# Editing a nanobody against an iron-molybdenum cofactor biosynthesis domain

The starting design is a nanobody that meets its target through all three CDR loops and part of its framework. The target is a dinitrogenase iron-molybdenum cofactor biosynthesis domain-containing protein, possibly just one domain of it. All structures and outcomes here are computed, and none has been confirmed by experiment.

Target sequence: MAKKIIIPVENQNGLEAKLAGHFGRAPYFAVIEMEENGELVSLKTVANFDEHFGGRGHAHDNILSEKPDIIIVYGMGPRGLASMAEAGVLVLKAQGNTVQEVLAAFRENKLEVIAEGCDHGHHCH

Starting nanobody: EVQLVESGGGLVQAGGSLRLSCVASGITIESRFLAWYRQPPGNERDWVATIRRDSTNYADSVKGRFTVSRDNAKNTLYLQMNSLEPEDTATYYCWDLWSSIWGQGTLVTVSS

A model of the two together, with the target as the first chain:
């Protein structure tokens, strides 16, 4: 069964799109369906309406409506991480600059899990 | 039906070692994306390690002390925990990405 992966991106260039630095302020999201063997079932790009139209900062709620299994980002704030955890969404730390590079790293299990507050705090989970 | 059953937890002195097992049924673990998580008492579940094929990743807090491995013939995932500290006290769970199945957990208590 395919898993749905979402990656924040700067443009609509598919596999060549560069990752955005921040999930909530990304102009676009790449939405990928991938089989366990690593084959892509689909790739589409959706606009972040909140970013494009001066929205109210609901980007992670809007993306959860896509029902992702995995989100791959350079980083995510504590509130976003809590929202993903509640939804059962795995958040991975991106390695690479493009969607293609990040997906290659994912296929090779090179991406670490991002946990909320990974400092010494006793609720860093 | 997919099932993951953890075992090997118990009480251990600080500085000691334990090996946890996760026996899988309903899936073949050889190439699966598998993880260990732990839930300290009164806290949320924390990621510990992932394995897929021969690639492994570890949380910073356990690097150099914990090792994930598997035995494909026994369809079993292992977590070797060395140099245990009281902060490692938790219920340990195994997890499979593609089925989204969790095990029931095994309790590890590390005494000082």

Residues are numbered sequentially along each chain, without an antibody numbering scheme. In the starting pose, the binder's CDR3 lies against the target's Lys3, Met34 to Glu36, Ile70 and Leu90. CDR1 reaches the target's Glu36, while CDR2 and the framework meet its stretch from Arg107 to Val113.

Each mutant adds one edit to the current lead, the best design so far, and is compared with it.

## Tyrosine 58 to serine

What happens when CDR2 trades an aromatic ring for a small polar group?

Prediction: essentially no change, so the starting design remains the current lead. Neither Tyr58 nor Ser58 keeps a steady contact with the target, which suggests the ring contributes little to the interface.

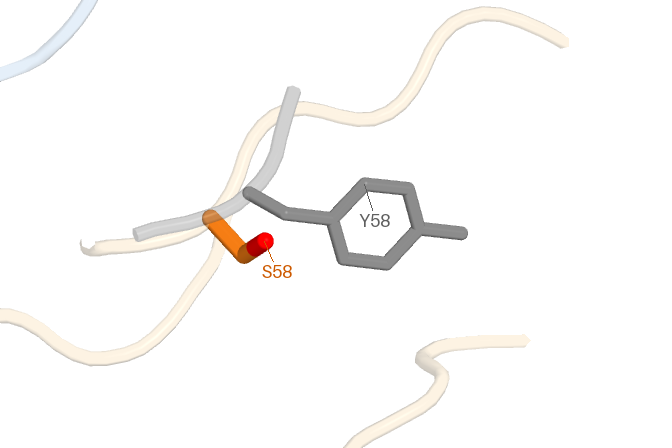
Tyrosine 58 to serine, with the old side chain gray and the new one orange; target residues are blue in these close-ups, but none is near enough to appear here. The close-ups each come from a single predicted structure, whose polar contacts are dashed; a bond that most other predictions lack is treated as absent in the text.

## Arginine 32 to valine

How does a short hydrophobic side chain fare at this CDR1 position?

Prediction: a loss, and the edit is dropped. Arg32 rests against the target's Glu36 and forms a salt bridge with it. Valine has neither the charge nor the reach for that pairing, and the mutant yields no reliable pose.

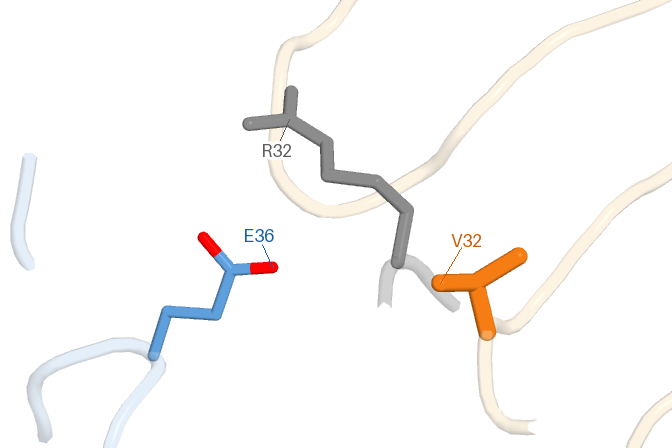
Arginine 32 to valine, beside the target's Glu36.

## Arginine 32 to asparagine

What about a polar side chain in the same place?

Prediction: this mutant binds more weakly and is set aside. Asparagine can donate hydrogen bonds, but it is short and neutral, so it probably cannot replace the salt bridge to the target's Glu36. Again the model cannot place the binder with confidence.

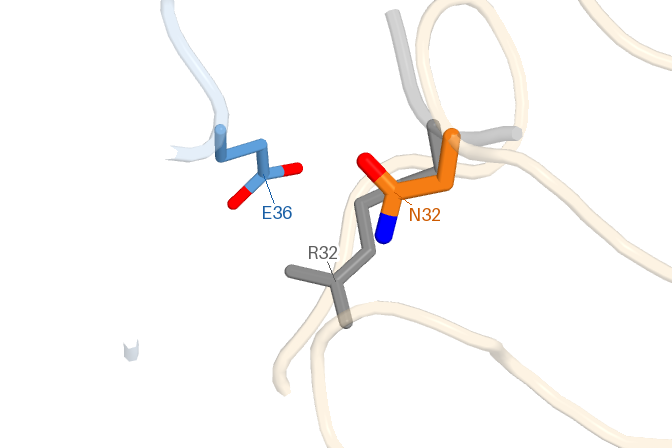
Arginine 32 to asparagine, with the target's Glu36.

## Serine 100 to proline

What does proline's rigid ring do in CDR3?

Prediction: weaker binding, so serine stays. Ser100 hydrogen-bonds to the target's Lys3. Proline removes the hydroxyl and restricts the backbone, and either could matter. With no dependable pose for the mutant, the cause remains open.

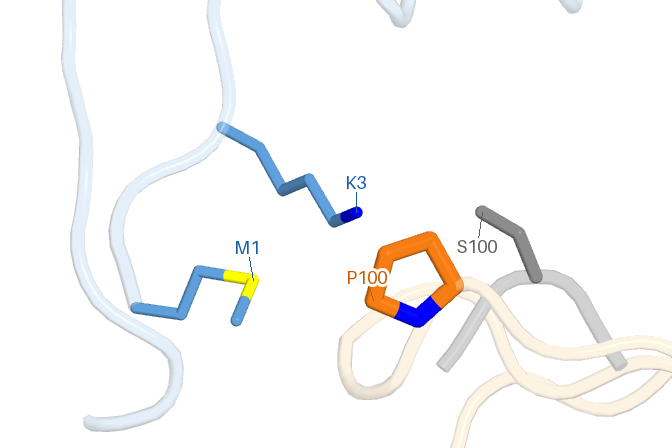
Serine 100 to proline, near the target's Met1 and Lys3.

## Serine 55 to glycine

What follows from removing this CDR2 side chain?

Prediction: a large gain, and the mutant becomes the current lead. Ser55 hydrogen-bonds to the backbone of the target's Glu108 and Asn109, and also engages Asn109 through packing and its own backbone. Gly55 makes no lasting contact, and the whole pose shifts.

The binder's Phe33 now packs against the target's Leu92 and Val113, and the backbone of its Ser31 bonds to the target's Asn109. Meanwhile, the binder's Arg32 and Arg52 stop packing against the target's Glu36 and Asn109, respectively. Glycine may free the nanobody to settle where it covers more hydrophobic surface.

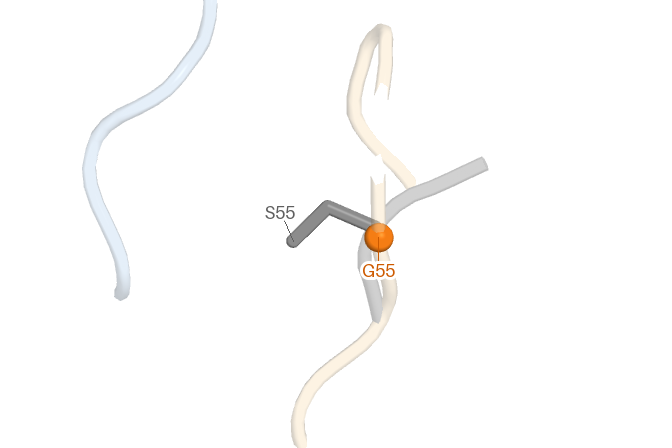
Serine 55 to glycine, with the old binder laid onto the new pose and no target residue close enough to show.

## Arginine 32 to glutamine

In the new pose, how does a longer amide compare with arginine?

Prediction: a large loss, and Arg32 is retained. Gln32 reaches the target's Glu36, but a hydrogen bond replaces the salt bridge. The binder's Trp98 gains a backbone bond to the target's Lys3, while its Phe33 and Asp60 lose packing on the target's Asn109 and Glu116. Valine, asparagine and glutamine all lack positive charge, the likely common cause of their losses.

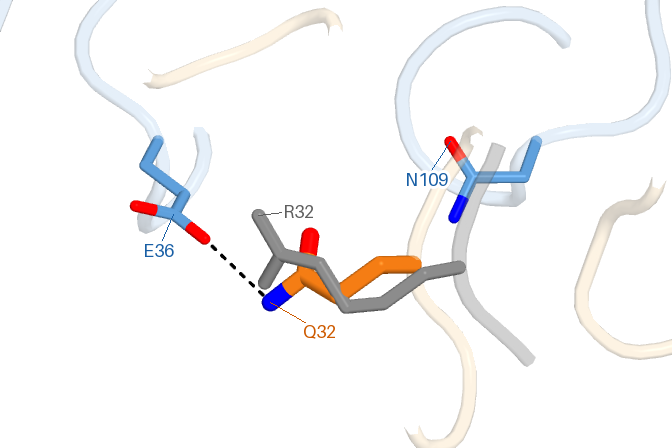
Arginine 32 to glutamine, with the target's Glu36 and Asn109.

## Serine 100 to glycine

What does glycine do at this CDR3 position?

Prediction: the mutant binds more weakly and is not kept. The hydrogen bond to the target's Lys3 dwindles to a faint contact, and the binder's Phe33 stops packing on the target's Asn109. As with proline, the absence of a polar side chain near the lysine may be responsible.

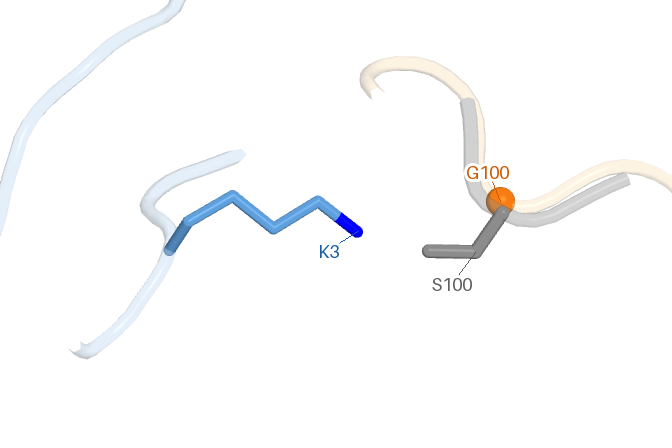
Serine 100 to glycine, beside the target's Lys3.

## Phenylalanine 33 to leucine

How does a smaller hydrophobic side chain compare with this CDR1 ring?

Prediction: a loss, so the current lead stands. Phe33 packs against the target's Leu90, Leu92, Asn109 and Val113, whereas Leu33 only grazes Asn109. The broad ring seems needed to span this mostly nonpolar patch.

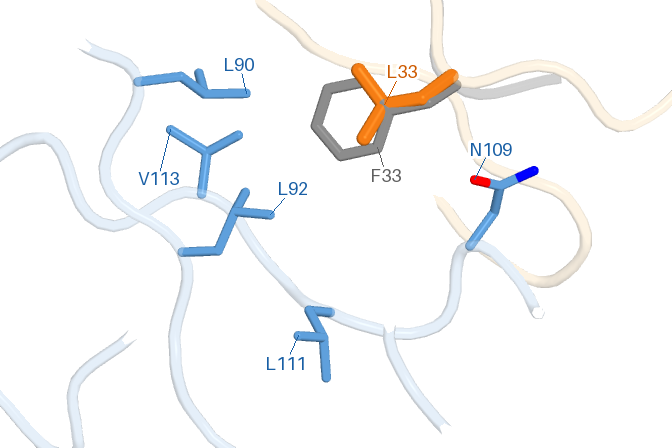
Phenylalanine 33 to leucine, among the target's Leu90, Leu92, Asn109, Leu111 and Val113.

## Serine 31 to threonine

Does one extra methyl group in CDR1 matter?

Prediction: binding weakens, and the edit is discarded. Both residues bond to the target's Asn109 through their backbone. The differences lie elsewhere: the binder's Arg52 gains packing on that asparagine as its Phe33 loses it, and its Thr50 comes away from the target's Val113. Threonine's branch may nudge the loop, though the evidence is indirect.

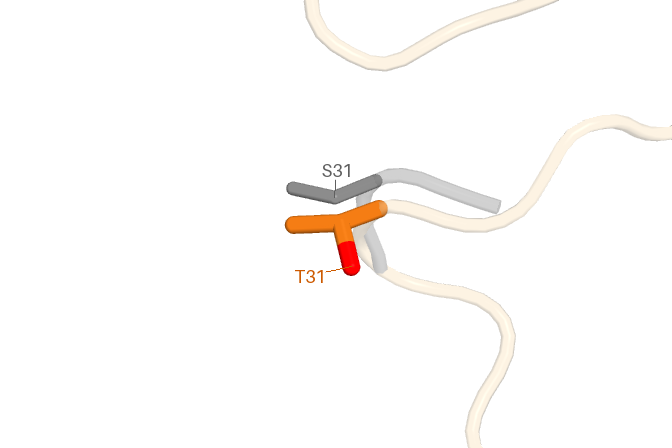
Serine 31 to threonine, with no target residue near enough to draw.

## Asparagine 57 to tyrosine

How does the interface respond to an aromatic ring here in CDR2?

Prediction: a large loss, leaving the current lead in place. Asn57 lies against the target's Glu112 and hydrogen-bonds to the backbone of Val113. The mutant has no trustworthy pose, perhaps because the ring is too bulky for a spot so near the target's main chain.

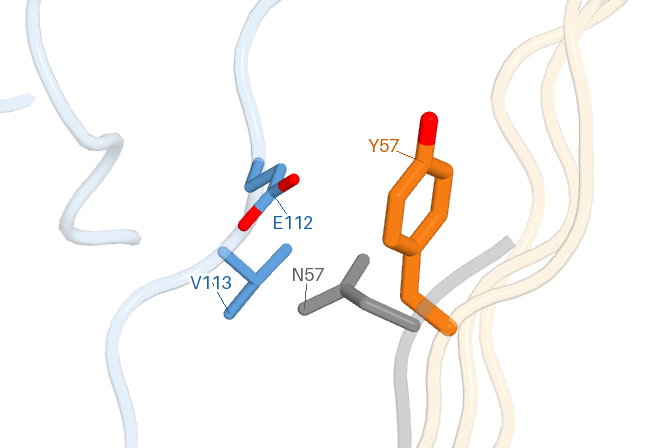
Asparagine 57 to tyrosine, by the target's Glu112 and Val113.

## Alanine 59 to isoleucine

What does a larger, branched side chain do at this CDR2 position?

Prediction: a gain, making this mutant, with Gly55 and Ile59, the current lead. Ala59 just brushes the target's Glu116, Ile59 has no steady contact, and the binder's Asp60 stops packing on that glutamate. These contacts do not explain the improvement.

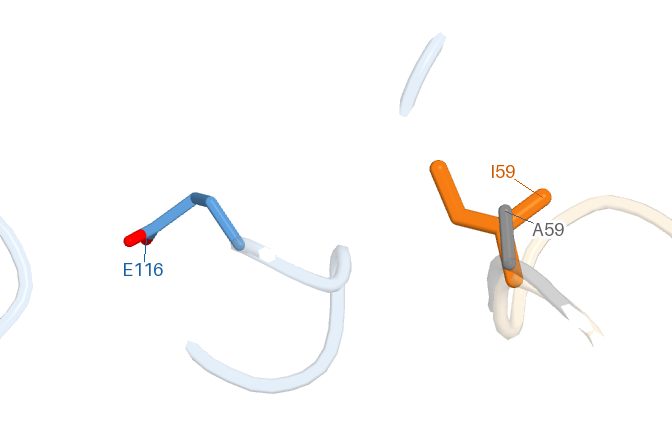
Alanine 59 to isoleucine, near the target's Glu116.

## Serine 100 to aspartate

How does a negative charge fare near the target's Lys3?

Prediction: about the same binding, so the edit is not adopted. Serine's hydrogen bond is lost and Asp100 hardly contacts the lysine, while the binder's Asp60 gains packing and a backbone bond with the target's Glu116. Those contacts, or a loose charge attraction to the lysine, may compensate in a way that proline and glycine do not.

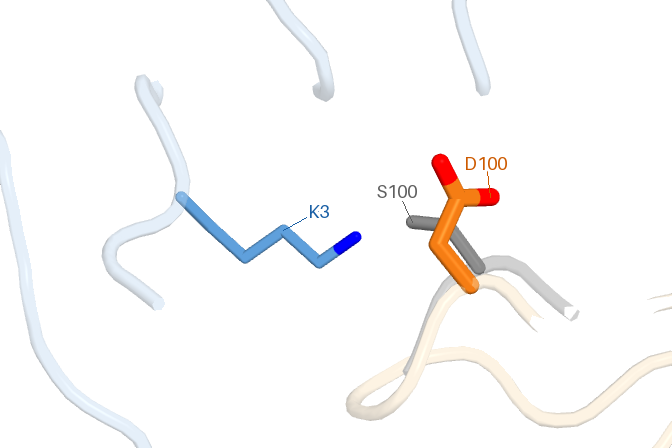
Serine 100 to aspartate, with the target's Lys3.

## Arginine 53 to isoleucine

What happens when this CDR2 arginine becomes hydrophobic?

Prediction: no clear gain or loss, and the current lead holds. Arg53 only skims the target's Glu108 and Asn109, and Ile53 skims these and Lys110. The binder's Arg52 and Asp60 pick up contacts with the target's Asn109 and Glu116, to no net effect. Without a salt bridge, this arginine appears replaceable.

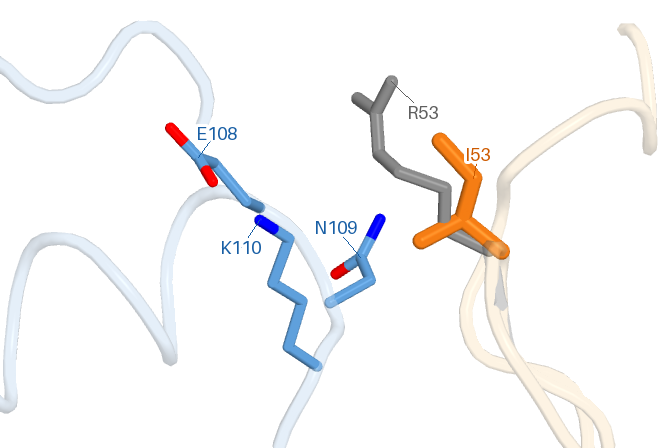
Arginine 53 to isoleucine, alongside the target's Glu108, Asn109 and Lys110.

## Asparagine 57 to glycine

What if position 57 has no side chain at all?

Prediction: little difference, and Asn57 stays. Gly57 gives up both the packing on the target's Glu112 and the bond to the Val113 backbone. Those contacts therefore seem dispensable, and tyrosine's loss more likely comes from what it adds than from what it removes.

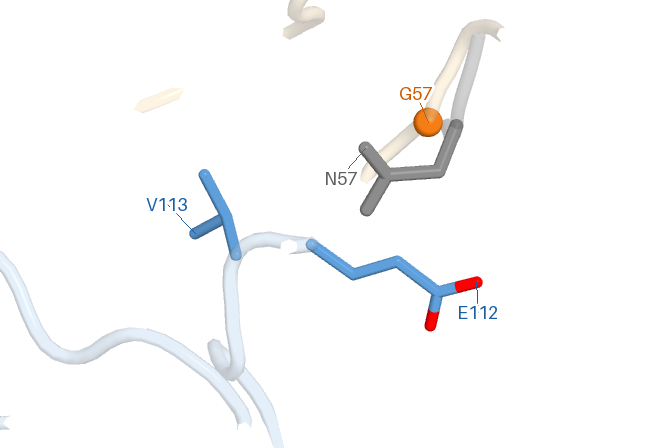
Asparagine 57 to glycine, near the target's Glu112 and Val113.

## Asparagine 57 to isoleucine

And how does a branched hydrocarbon do there?

Prediction: much weaker binding, so the edit is rejected. Where Asn57 meets the target's Glu112 and Val113, the mutant finds no convincing pose. Taken with tyrosine and glycine, this suggests that the polar site tolerates a gap better than hydrophobic bulk.

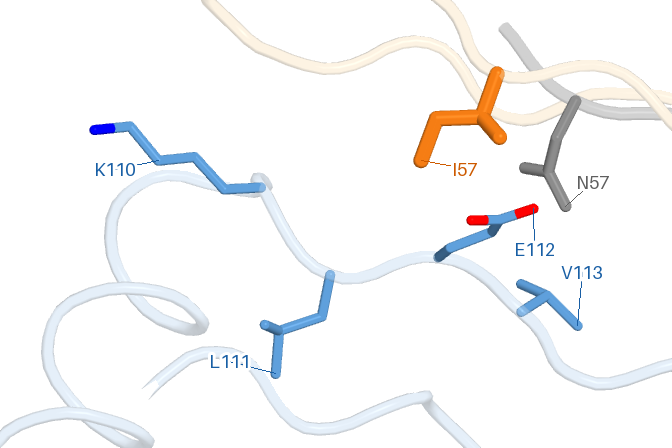
Asparagine 57 to isoleucine, beside the target's Lys110 to Val113.

## Phenylalanine 33 to tyrosine

What is the effect of adding a hydroxyl to the ring?

Prediction: a loss, and Phe33 remains. Tyr33 still packs on the target's Asn109 and Val113 and adds a hydrogen bond to the Leu111 backbone, but it leaves Leu90 and Leu92. The binder's Arg52, Ile59 and Asp60 also gain contacts, without making up the difference. Leucine and tyrosine both abandon the target's two leucines, suggesting that this packing is what counts.

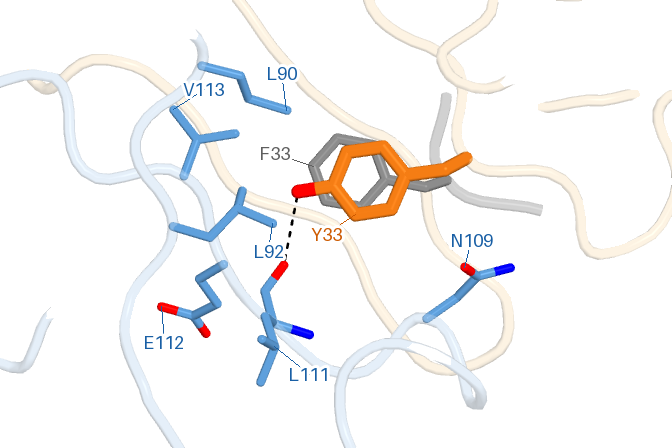
Phenylalanine 33 to tyrosine, with the target's Leu90, Leu92, Asn109 and Leu111 to Val113.

## Arginine 52 to tyrosine

How does an aromatic ring compare with arginine at this CDR2 position?

Prediction: a large loss, so the current lead is unchanged. Arg52 lies along the target's Lys110, Leu111 and Glu112, bonding to the Lys110 backbone and forming a salt bridge with Glu112. Tyr52 packs only on Asn109, and the pose shifts.

The binder's Ser31 loses its bond to the target's Asn109, and its Phe33 leaves that residue and Leu92, while its Trp98 picks up the target's Ala2. Arginine's length and charge probably help hold the whole arrangement in place.

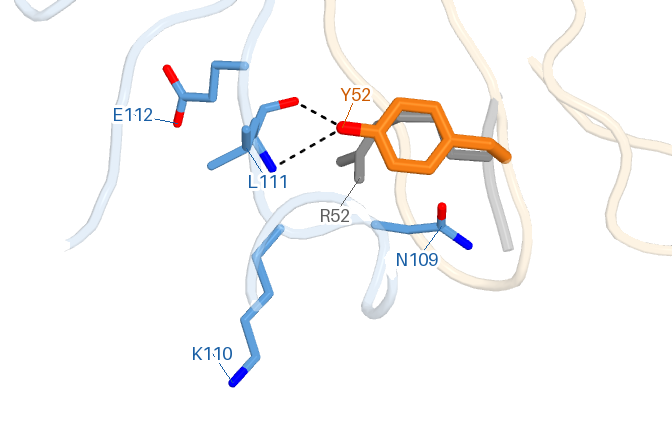
Arginine 52 to tyrosine, with the old binder laid onto the new pose beside the target's Asn109 to Glu112.

## Tryptophan 95 to serine

What comes of exchanging a large CDR3 ring for a small polar group?

Prediction: the mutant binds far more weakly and is not carried forward. Trp95 packs against the target's Leu90, and with serine no credible pose emerges. The ring may cover that hydrophobic spot, support the shape of CDR3, or both.

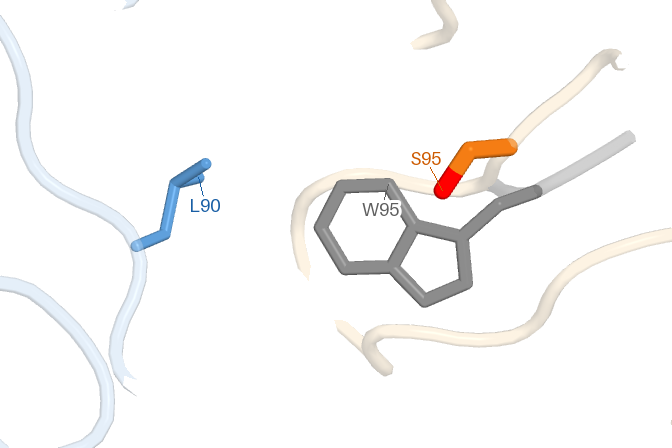
Tryptophan 95 to serine, with the target's Leu90.

## The resulting design

The best design overall carries two edits, serine 55 to glycine and alanine 59 to isoleucine. It is predicted to bind far more tightly than the start, and its modelled interface is moderately confident.

Final nanobody: EVQLVESGGGLVQAGGSLRLSCVASGITIESRFLAWYRQPPGNERDWVATIRRDGTNYIDSVKGRFTVSRDNAKNTLYLQMNSLEPEDTATYYCWDLWSSIWGQGTLVTVSS

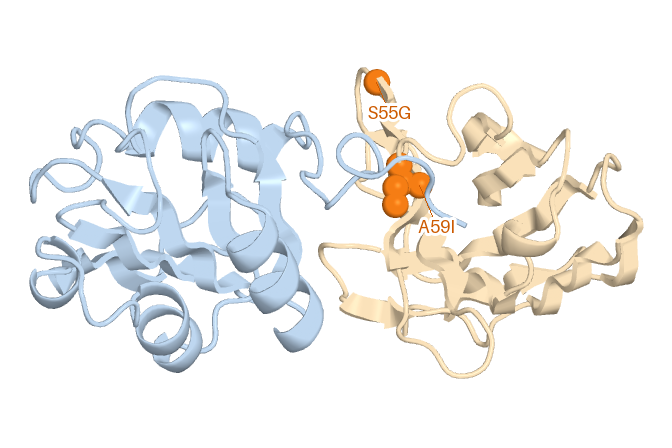
The whole final complex, with the target pale blue, the binder pale orange and the side chains that differ from the start as orange spheres.

## What this target wants from a binder

The predictions favor aromatic cover for the target's Leu90, Leu92 and Val113, supplied by the binder's Phe33 and Trp95. They also favor two long, positive side chains, Arg32 and Arg52, paired with the target's Glu36 and Glu112. The binder's Trp47, Leu97 and Trp98 add broad packing, though no edit tests them.

Around that core, the predictions favor glycine at binder position 55, isoleucine at 59, serine at 31, asparagine or glycine at 57, and serine or aspartate at 100. Positions 53 and 58 each tolerate the one substitution tried.

The edits to avoid, by these predictions, are those that neutralize either salt bridge, shrink Trp95, shrink or hydroxylate Phe33, add a branch at 31, bring hydrophobic bulk to 57, or place proline or glycine at 100.